# Supplementary Note: Sequence Changes in a Nanobody Directed at a GntR C-terminal Domain

Target, GntR C-terminal domain-containing protein (Actinomycetes): MRGALERLAAELALPRLAGDVSRLEEHTEGMRRAAAAEDVDAQARHGVAFHREIVRAAGNAFLITNWESLAVELWTHLSLTRVRTGLHENARDHEPIIEAFRRRDPDVGRLLQLHILGYAHEPIGAS

Starting binder, a nanobody: QVQLQESGGGLVQPGGSLRLSCTASESNVDIYLWGWYRQISGKERELVARIFSGVDYDDYSDSVKGRFTITRDNTKNTVYLQMNSLKRGDTAVYYCNARYFSGGQADKIWGQGTQVTVSS

In silico complex, binder last:
């Protein structure tokens, strides 16, 4: 469910975010700082905020309301406390999404969905 | 079950070139991200290069930019790493990694590795 909501959100948000990715960049930088500090809680907050910025930029109240009901922060924190993906690798995995927005890539939604799904299969993993 | 087979490693002089290949054993999997990683003796495994399927994005570590090129052939389920201008510091075991979907599940797998030695 989350993957489908965020895919649609990214497609709707593309015009706005392609013009200004600075809020997304703030959160990936926050994730890098959290990785350097081995601060799982801070990385989870920035990771969730990264995805929330995309959902909010879509400008659709139903997407925001439904997305907030998915408890993404709880699941992200659980996935990061398992030894499955390093904190530095998790931060780096968000860079392709930013670049897709910058380039106005029509496949940005698919990339974001793949990112979410790829984390869901690993042993109680990141999303 | 997906298995990865690397090939193309070997001994080469500084300034030389090698081309690594990695082939997935199953043609019915949906590989969405290929990666080459390396482990230099005494260090942690590190990203060298990665390439997405379906999005025009590839990514390189700073230490190999301009010297290495990652490419893929989806019809052969194969990824390549062209390594030019090799340096002694490039000596490592190189691992292929694939992130893929099979049966509606996402997964990832590592190859067994291939040794690259840069020495005169």
């Amino acid at each position: 469910m989350r993957g489908a909501l965020e895919r649609l959100a990214a497609e709707l948000a593309l015009p706005r975010l392609a013009g200004d990715v600075s809020r997304l960049e703030e959160h990936t930088e926050g994730m890098r700082r959290a990785a350097a500090a081995e601060d799982v809680d801070a990385q989870a907050r920035h990771g969730v905020a990264f995805h929330r910025e995309i959902v909010r930029a879509a400008g659709n109240a139903f997407l925001i309301t439904n997305w907030e009901s998915l408890a993404v922060e709880l699941w992200t924190h659980l996935s990061l406390t398992r030894v499955r993906t390093g904190l530095h690798e998790n931060a780096r995995d968000h860079e392709p999404i930013i670049e897709a927005f910058r380039r106005r890539d029509p496949d940005v939604g698919r990339l974001l969905q793949l990112h979410i799904l790829g984390y869901a299969h690993e042993p109680i993993g990141a999303s | 079950q997906v298995q990865l087979q690397e090939s193309g490693g070997g001994l080469v002089q500084p300034g030389g070139s090698l081309r690594l290949s990695c082939t997935a054993s199953e043609s019915n999997v949906d590989i969405y991200l290929w990666g080459w990683y390396r482990q230099i003796s005494g260090k942690e495994r590190e990203l060298v290069a990665r390439i997405f399927s379906g999005v025009d994005y590839d990514d390189y570590s700073d230490s190999v930019k301009g010297r290495f090129t990652i490419t893929r052939d989806n019809t052969k389920n194969t990824v390549y790493l062209q390594m030019n201008s090799l340096k002694r510091g490039d000596t490592a075991v190189y691992y292929c990694n694939a992130r893929y979907f099979s049966g509606g599940q996402a997964d990832k797998i590592w190859g067994q590795g291939t040794q690259v030695t840069v020495s005169s």

Residues are numbered sequentially along each chain, not by an antibody scheme. GntR proteins are a large family of bacterial transcription regulators. Structures and outcomes alike were computed; nothing below has been tested at the bench.

The site was mostly helical. Acidic residues (E89, D93, E95, E99) lay among arginines (R92, R103, R110), beside a greasy strip formed by L111, L114 and L117 with P96, A100 and G118. Loop residues D105, D107 and E122 lay at its margins.

In the starting model, binder residues R50 (CDR2) and R99 (CDR3) formed salt bridges with target D93, and R99 also with E89. Binder D59 paired with R92 and K108 with E122. Y32, F52, V55, Y57 and F101 supplied most of the nonpolar contact. Each variant below was compared with the current lead, at first the starting design.

## 1. V55->Y + D56->Y + A106->Y + K108->D

In CDR2, V55 packed against target L111, and the backbone of D56 hydrogen-bonded to R103. In CDR3, A106 rested on G118 with a backbone hydrogen bond to H121, and K108 formed a salt bridge with E122. Together, the four mutations seemed, by prediction, to diminish affinity greatly, so the current lead stood. The variant's modelled pose was too uncertain to give new contacts. D108 would have set a negative charge near E122, a plausible contributor, but the four effects cannot be separated.

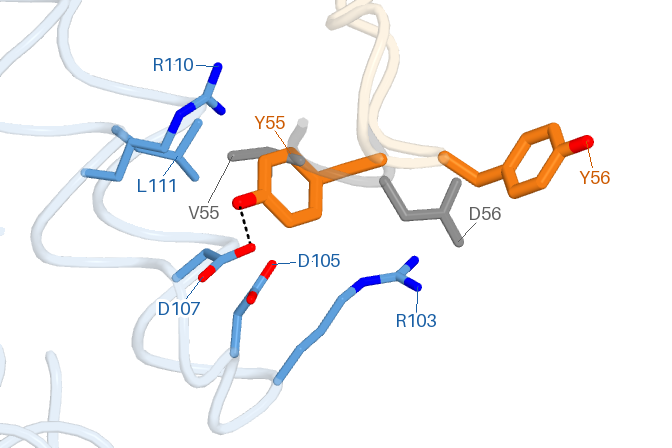
Close-up of V55->Y and D56->Y, with the old side chains gray, the new ones orange, and target residues R103, D105, D107, R110 and L111 blue. Dashes in these pictures mark polar contacts in a single prediction; a bond that most other predictions lack is treated as absent in the text.

## 2. Y32->F + Q105->A + D107->S

Y32 in CDR1 packed against target L114, while Q105 and D107 in CDR3 only grazed H121. As long as these three mutations were included, the binder was predicted to underperform the current lead by a wide margin, and it was not carried forward. No reliable contacts could be read for the new residues. The modest contacts of the old ones do not explain so large a drop.

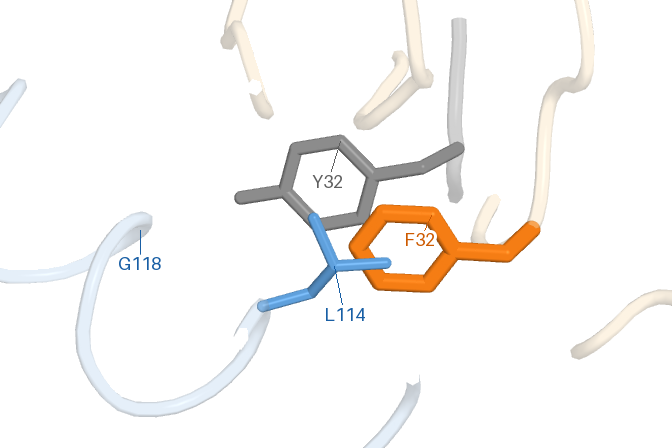
Close-up of Y32->F beside target residues L114 and G118.

## 3. Y32->F

This variant held the CDR1 mutation alone, again replacing the tyrosine that lay on target L114. It was set against the current lead, and its predicted binding was found to be far inferior; the lead was retained. On this background, then, the single mutation was enough for a large predicted loss. Phenylalanine keeps the ring and drops only the hydroxyl, for which no target contact had been seen. With no dependable pose for F32, the cause stays open.

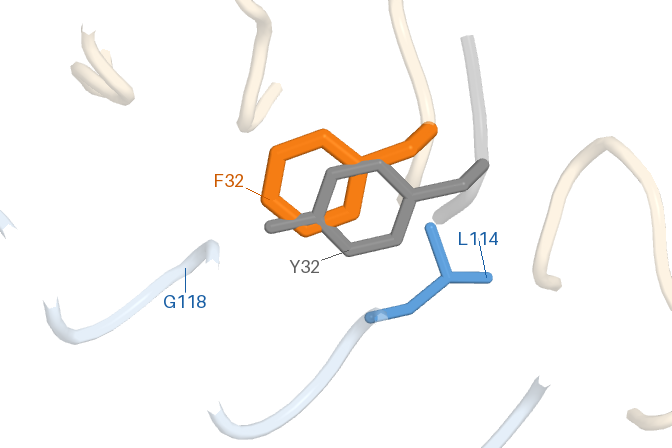
Close-up of the single mutation Y32->F, with target residues L114 and G118.

## 4. Y32->F + Y57->N + F101->M + Q105->E

Y32 touched L114, Y57 (CDR2) packed against P96 and E99, F101 (CDR3) sat on L114 and L117, and Q105 brushed H121. With all four mutations, the predicted hold of the binder on the target loosened greatly, and the lead did not change. The new contacts could not be modelled with confidence. N57 would give up an aromatic ring beside P96, which may have hurt, but Y32->F alone had already brought a large predicted loss on this background.

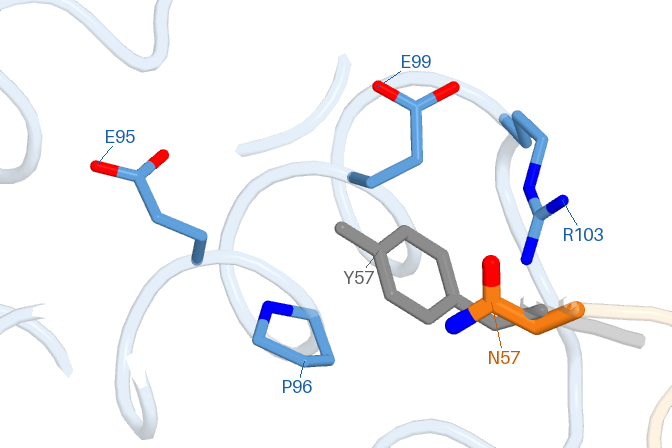
Close-up of Y57->N, laid onto the earlier design's pose, near target residues E95, P96, E99 and R103.

## 5. Y57->W

Here Y57, the CDR2 tyrosine lying against target P96 and E99, was changed by itself. The variant was predicted to leave this binder far less able to bind the target, and the current lead was kept. No trustworthy placement was obtained for W57. Because tryptophan is also aromatic, the loss may reflect its greater bulk, though this is only an inference.

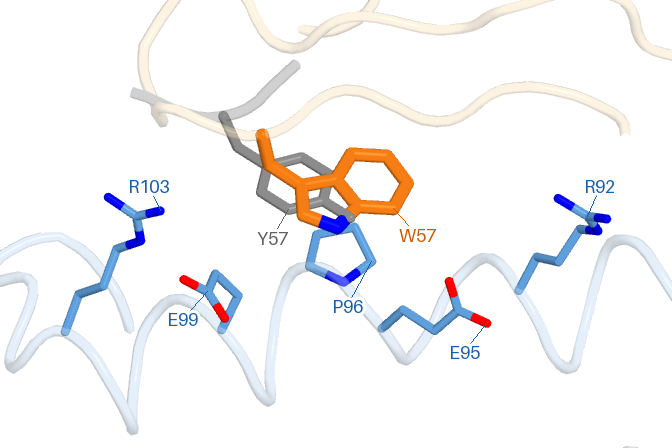
Close-up of Y57->W with target residues R92, E95, P96, E99 and R103.

## 6. G54->F + Y57->R + R99->Q + F101->Y

G54 (CDR2) lay close to D107 and R110 with little real contact. Y57 packed on P96 and E99, R99 formed salt bridges with E89 and D93, and F101 covered L114 and L117. Logged outcome for the four mutations together: binder predicted to be much looser than the current lead, which therefore stood. The new side chains had no dependable positions. Q99 carries no charge to pair with E89 and D93, a likely part of the loss, but no single mutation can be held responsible.

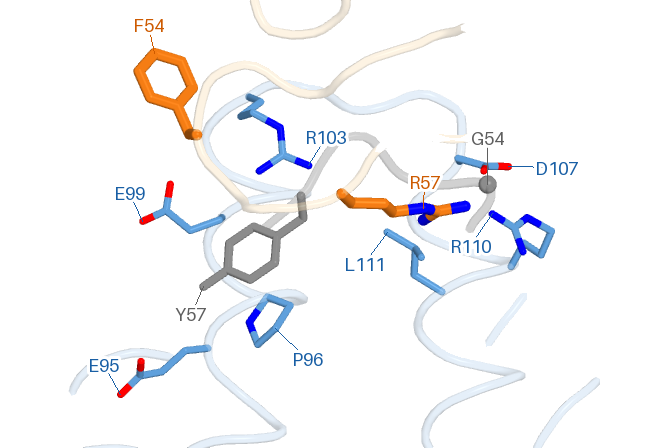
Close-up of G54->F and Y57->R, with target residues E95, P96, E99, R103, D107, R110 and L111.

## 7. A106->V

A106, in CDR3, touched G118 and made a backbone hydrogen bond to target H121. A106->V seemed, by prediction, to enhance affinity, and this variant became the current lead. V106 packed against L114, L117 and G118, while the hydrogen bond to H121 was no longer seen. Elsewhere, D56 gained a salt bridge with R103. The larger nonpolar side chain probably suited this leucine-rich patch better.

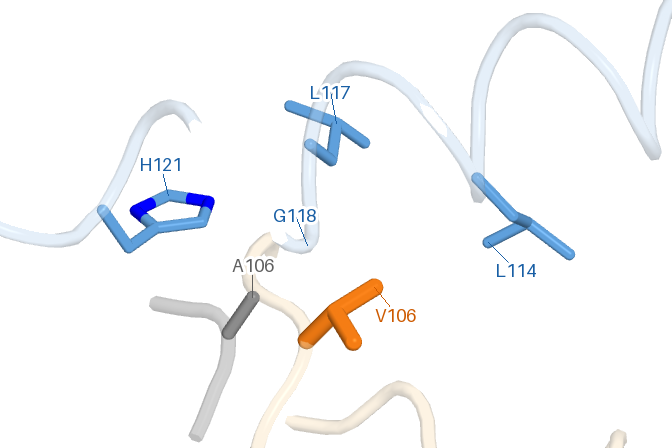
Close-up of A106->V beside target residues L114, L117, G118 and H121.

## 8. R50->Y + D56->W + Y57->R + V106->R

In the new lead, R50 paired with D93 although R92, of like charge, was near. D56 met R103 through a backbone hydrogen bond and a salt bridge, Y57 packed against E95, P96 and E99, and V106 covered L114, L117 and G118. As long as these four mutations were present, the binder was predicted to fall far short of the current lead, and they were dropped. The replacement contacts could not be resolved. Losing the positive charge of R50 opposite D93 may have contributed, but the mutations were not tested apart.

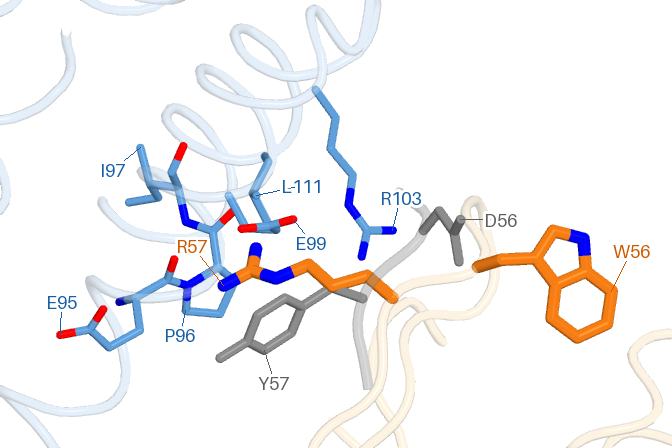
Close-up of D56->W and Y57->R, laid onto the earlier design's pose, with target residues E95, P96, I97, E99, R103 and L111.

## 9. V29->I + V55->I + D107->Y

V29 (CDR1) and D107 (CDR3) had no steady target contact, while V55 (CDR2) packed against D105 and L111. The variant was set against the current lead, and its predicted binding was found to be superior; all three mutations were carried forward. I55 kept its neighbors and added P96, Y107 packed on H121, and I29 still touched nothing on the target. Extra nonpolar surface at position 55 may have helped, but the gain cannot be divided among the three.

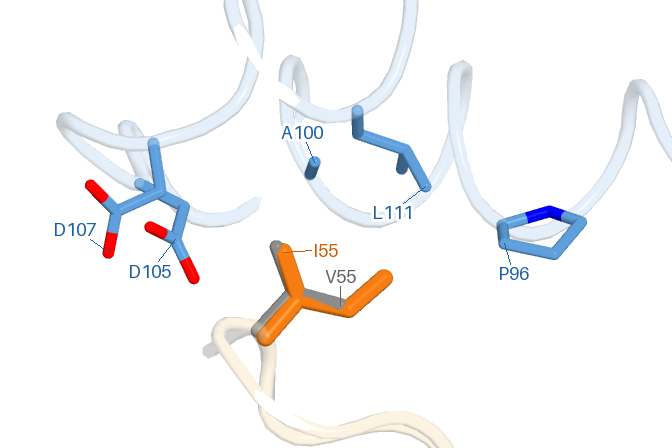
Close-up of V55->I with target residues P96, A100, D105, D107 and L111.

## 10. I29->A + G54->S + Y100->R + Y107->D

I29 and Y100 (CDR3) had no steady contact with the target, G54 came only slightly near D105 and D107, and Y107 packed on H121. With these four mutations, the predicted hold of the binder on the target loosened, and the lead was unchanged. None of the new side chains made a steady contact. The salt bridge between binder D30 and target R110 was also lost, as was I55's contact with P96. Loss of that charge pairing is a plausible reason, though which mutation caused it is unknown.

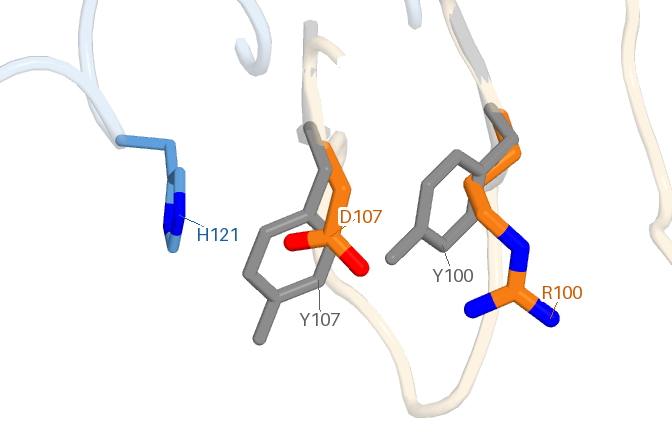
Close-up of Y100->R and Y107->D near target residue H121.

## 11. Y32->F + F52->W + G54->S + Y100->I

Y32 lay on L114, F52 (CDR2) packed against P96 and L111, G54 had only slight contact with D105 and D107, and Y100 had none that was steady. The variant was predicted to leave this binder better able to bind the target, and it became the current lead. F32 stayed on L114, W52 kept P96 but not L111, S54 remained a marginal neighbor, and I100 was still without contact. R50 added a salt bridge with E89 but lost its hydrogen bond to the backbone of R92. Y37 now packed on E89 and I55 on A100, while I55's contact with P96 and D56's salt bridge with R103 disappeared. R50's pairing with a second acid may have helped. Y32->F, so costly alone on the starting design, was here part of a predicted gain, so its effect appears to depend on its surroundings.

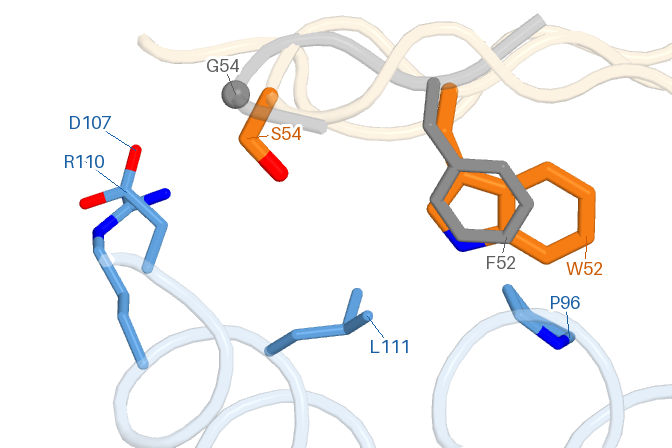
Close-up of F52->W and G54->S with target residues P96, D107, R110 and L111.

## 12. Q105->Y

Q105, in CDR3, had no steady contact with the target in the current lead. Logged outcome for Q105->Y: binder predicted to be on par with the current lead, which was kept. Y105 made no steady contact either, consistent with a position that contributes little directly.

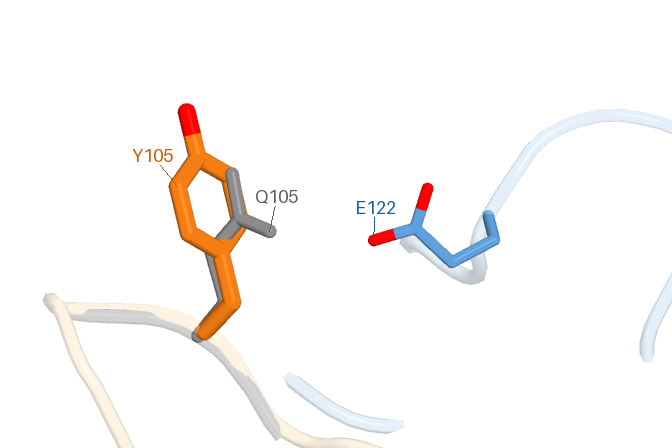
Close-up of Q105->Y near target residue E122.

## 13. D30->W + S54->Y + D59->Y + Y107->F

D30 (CDR1) formed a salt bridge with R110. S54 lay at the edge of D105, D107, R110 and L111, D59 (CDR2) was only loosely near R92, and Y107 was similarly marginal to E122. The combination seemed, by prediction, to diminish affinity, and the lead stood. W30 packed on R110 and L114, Y54 on D107, L111 and L114, and Y59 on R92; F107 touched nothing steadily. K108 regained its salt bridge with E122, but Y37 left E89, L47 left R92 and I55 left A100. Replacing the D30-R110 charge pair with aromatic packing may have been a poor exchange, though the four mutations were not separated.

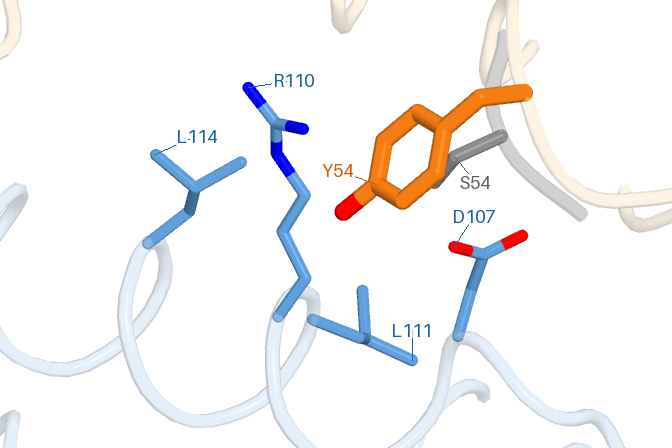
Close-up of S54->Y with target residues D107, R110, L111 and L114.

## 14. D59->L + S102->Q + Q105->A

D59 was loosely near target R92, and the CDR3 residues S102 and Q105 had no steady contact. As long as these three mutations were included, the binder was predicted to underperform the current lead, and none was adopted. L59 packed on R92, A105 on H121, and Q102 on nothing. R50 packed on E89 and Y57 gained a hydrogen bond to E95, while L47 lost R92. Removing a negative charge beside R92 is a possible cause, but not an isolated one.

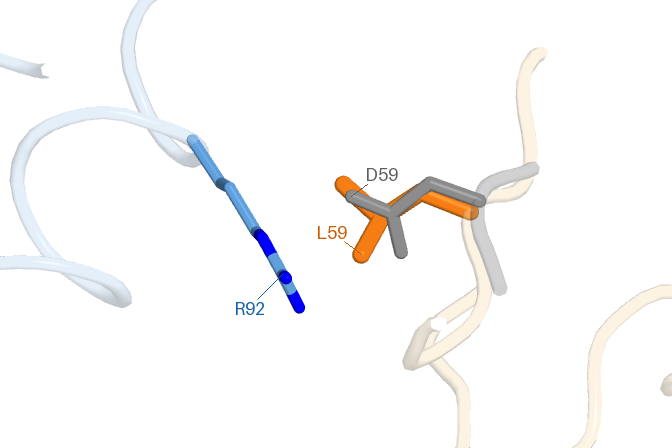
Close-up of D59->L beside target residue R92.

## 15. D58->L

D58, in CDR2, had no steady contact with the target. The variant was set against the current lead, and its predicted binding was found to be indistinguishable, so the lead was kept. L58 also made no steady contact, which fits the result. K108 regained its salt bridge with E122, with no predicted benefit overall.

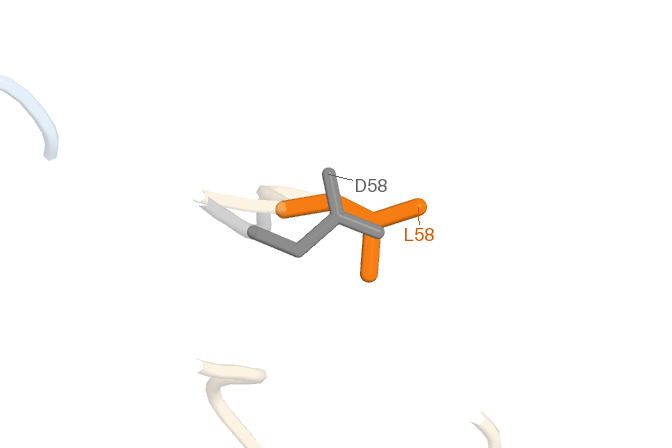
Close-up of D58->L, with no target residue near enough to be drawn.

## 16. R99->E

R99, in CDR3, formed salt bridges with target E89 and D93. With R99->E, the predicted hold of the binder on the target loosened, and the lead was not replaced. E99 made no steady contact, and Y37 lost both its packing and its hydrogen bond with E89. The likely reason is charge: a glutamate would be repelled by the two acids that the arginine had paired with.

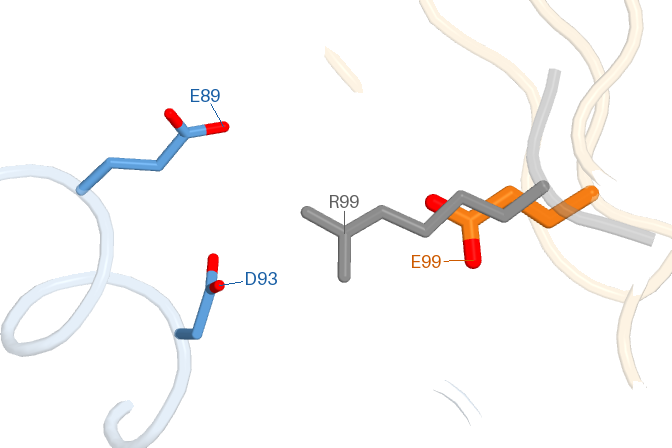
Close-up of R99->E with target residues E89 and D93.

## The best design

The best design was the variant from section 11, predicted to bind far better than the starting nanobody. It carried V29->I, Y32->F, F52->W, G54->S, V55->I, Y100->I, A106->V and D107->Y. Its modelled interface earned only moderate confidence.

Best design: QVQLQESGGGLVQPGGSLRLSCTASESNIDIFLWGWYRQISGKERELVARIWSSIDYDDYSDSVKGRFTITRDNTKNTVYLQMNSLKRGDTAVYYCNARIFSGGQVYKIWGQGTQVTVSS

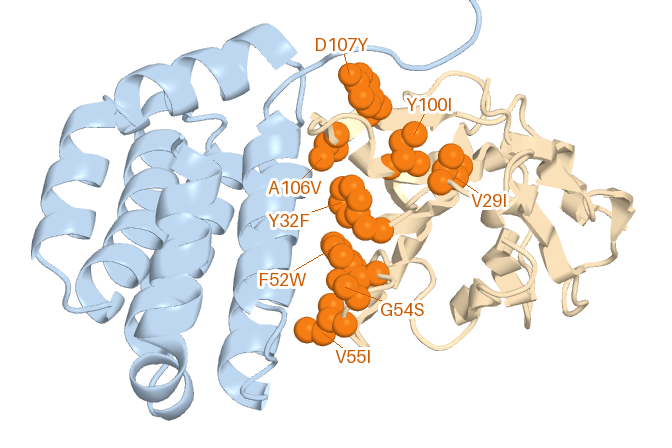
The whole final complex, with the target pale blue, the binder pale orange, and the side chains that differ from the start shown as orange spheres.

## What this target wants from a binder

The predictions favored positive charge opposite E89 and D93. Position 99 gave the clearest evidence: glutamate alone was worse, and glutamine appeared in a variant that lost heavily. R50 faced the same acids and is best kept, although it was replaced only once, within a group.

Against the greasy strip, the predictions favored compact nonpolar side chains. Valine at 106 beat alanine on its own, whereas tyrosine and arginine there appeared only in losing groups. Isoleucine at 55 and tryptophan at 52 arrived with grouped gains, so their own shares are unknown. F101 covered L114 and L117, and neither methionine nor tyrosine was part of a successful variant.

Y57 is best left as tyrosine: tryptophan alone was much worse, and asparagine and arginine fell in losing groups. Position 32 should stay aromatic, but the choice between tyrosine and phenylalanine seemed to depend on the background.

Acids near the target's arginines also appeared worth keeping: D30 by R110, D56 by R103 and D59 by R92. Their replacements all fell in losing groups, so this advice is tentative. Positions 58 and 105 tolerated the single changes D58->L and Q105->Y, and offer room for other needs. Above all, the predictions advise against placing negative charge before E89 and D93, or trading Y57 for a bulkier ring.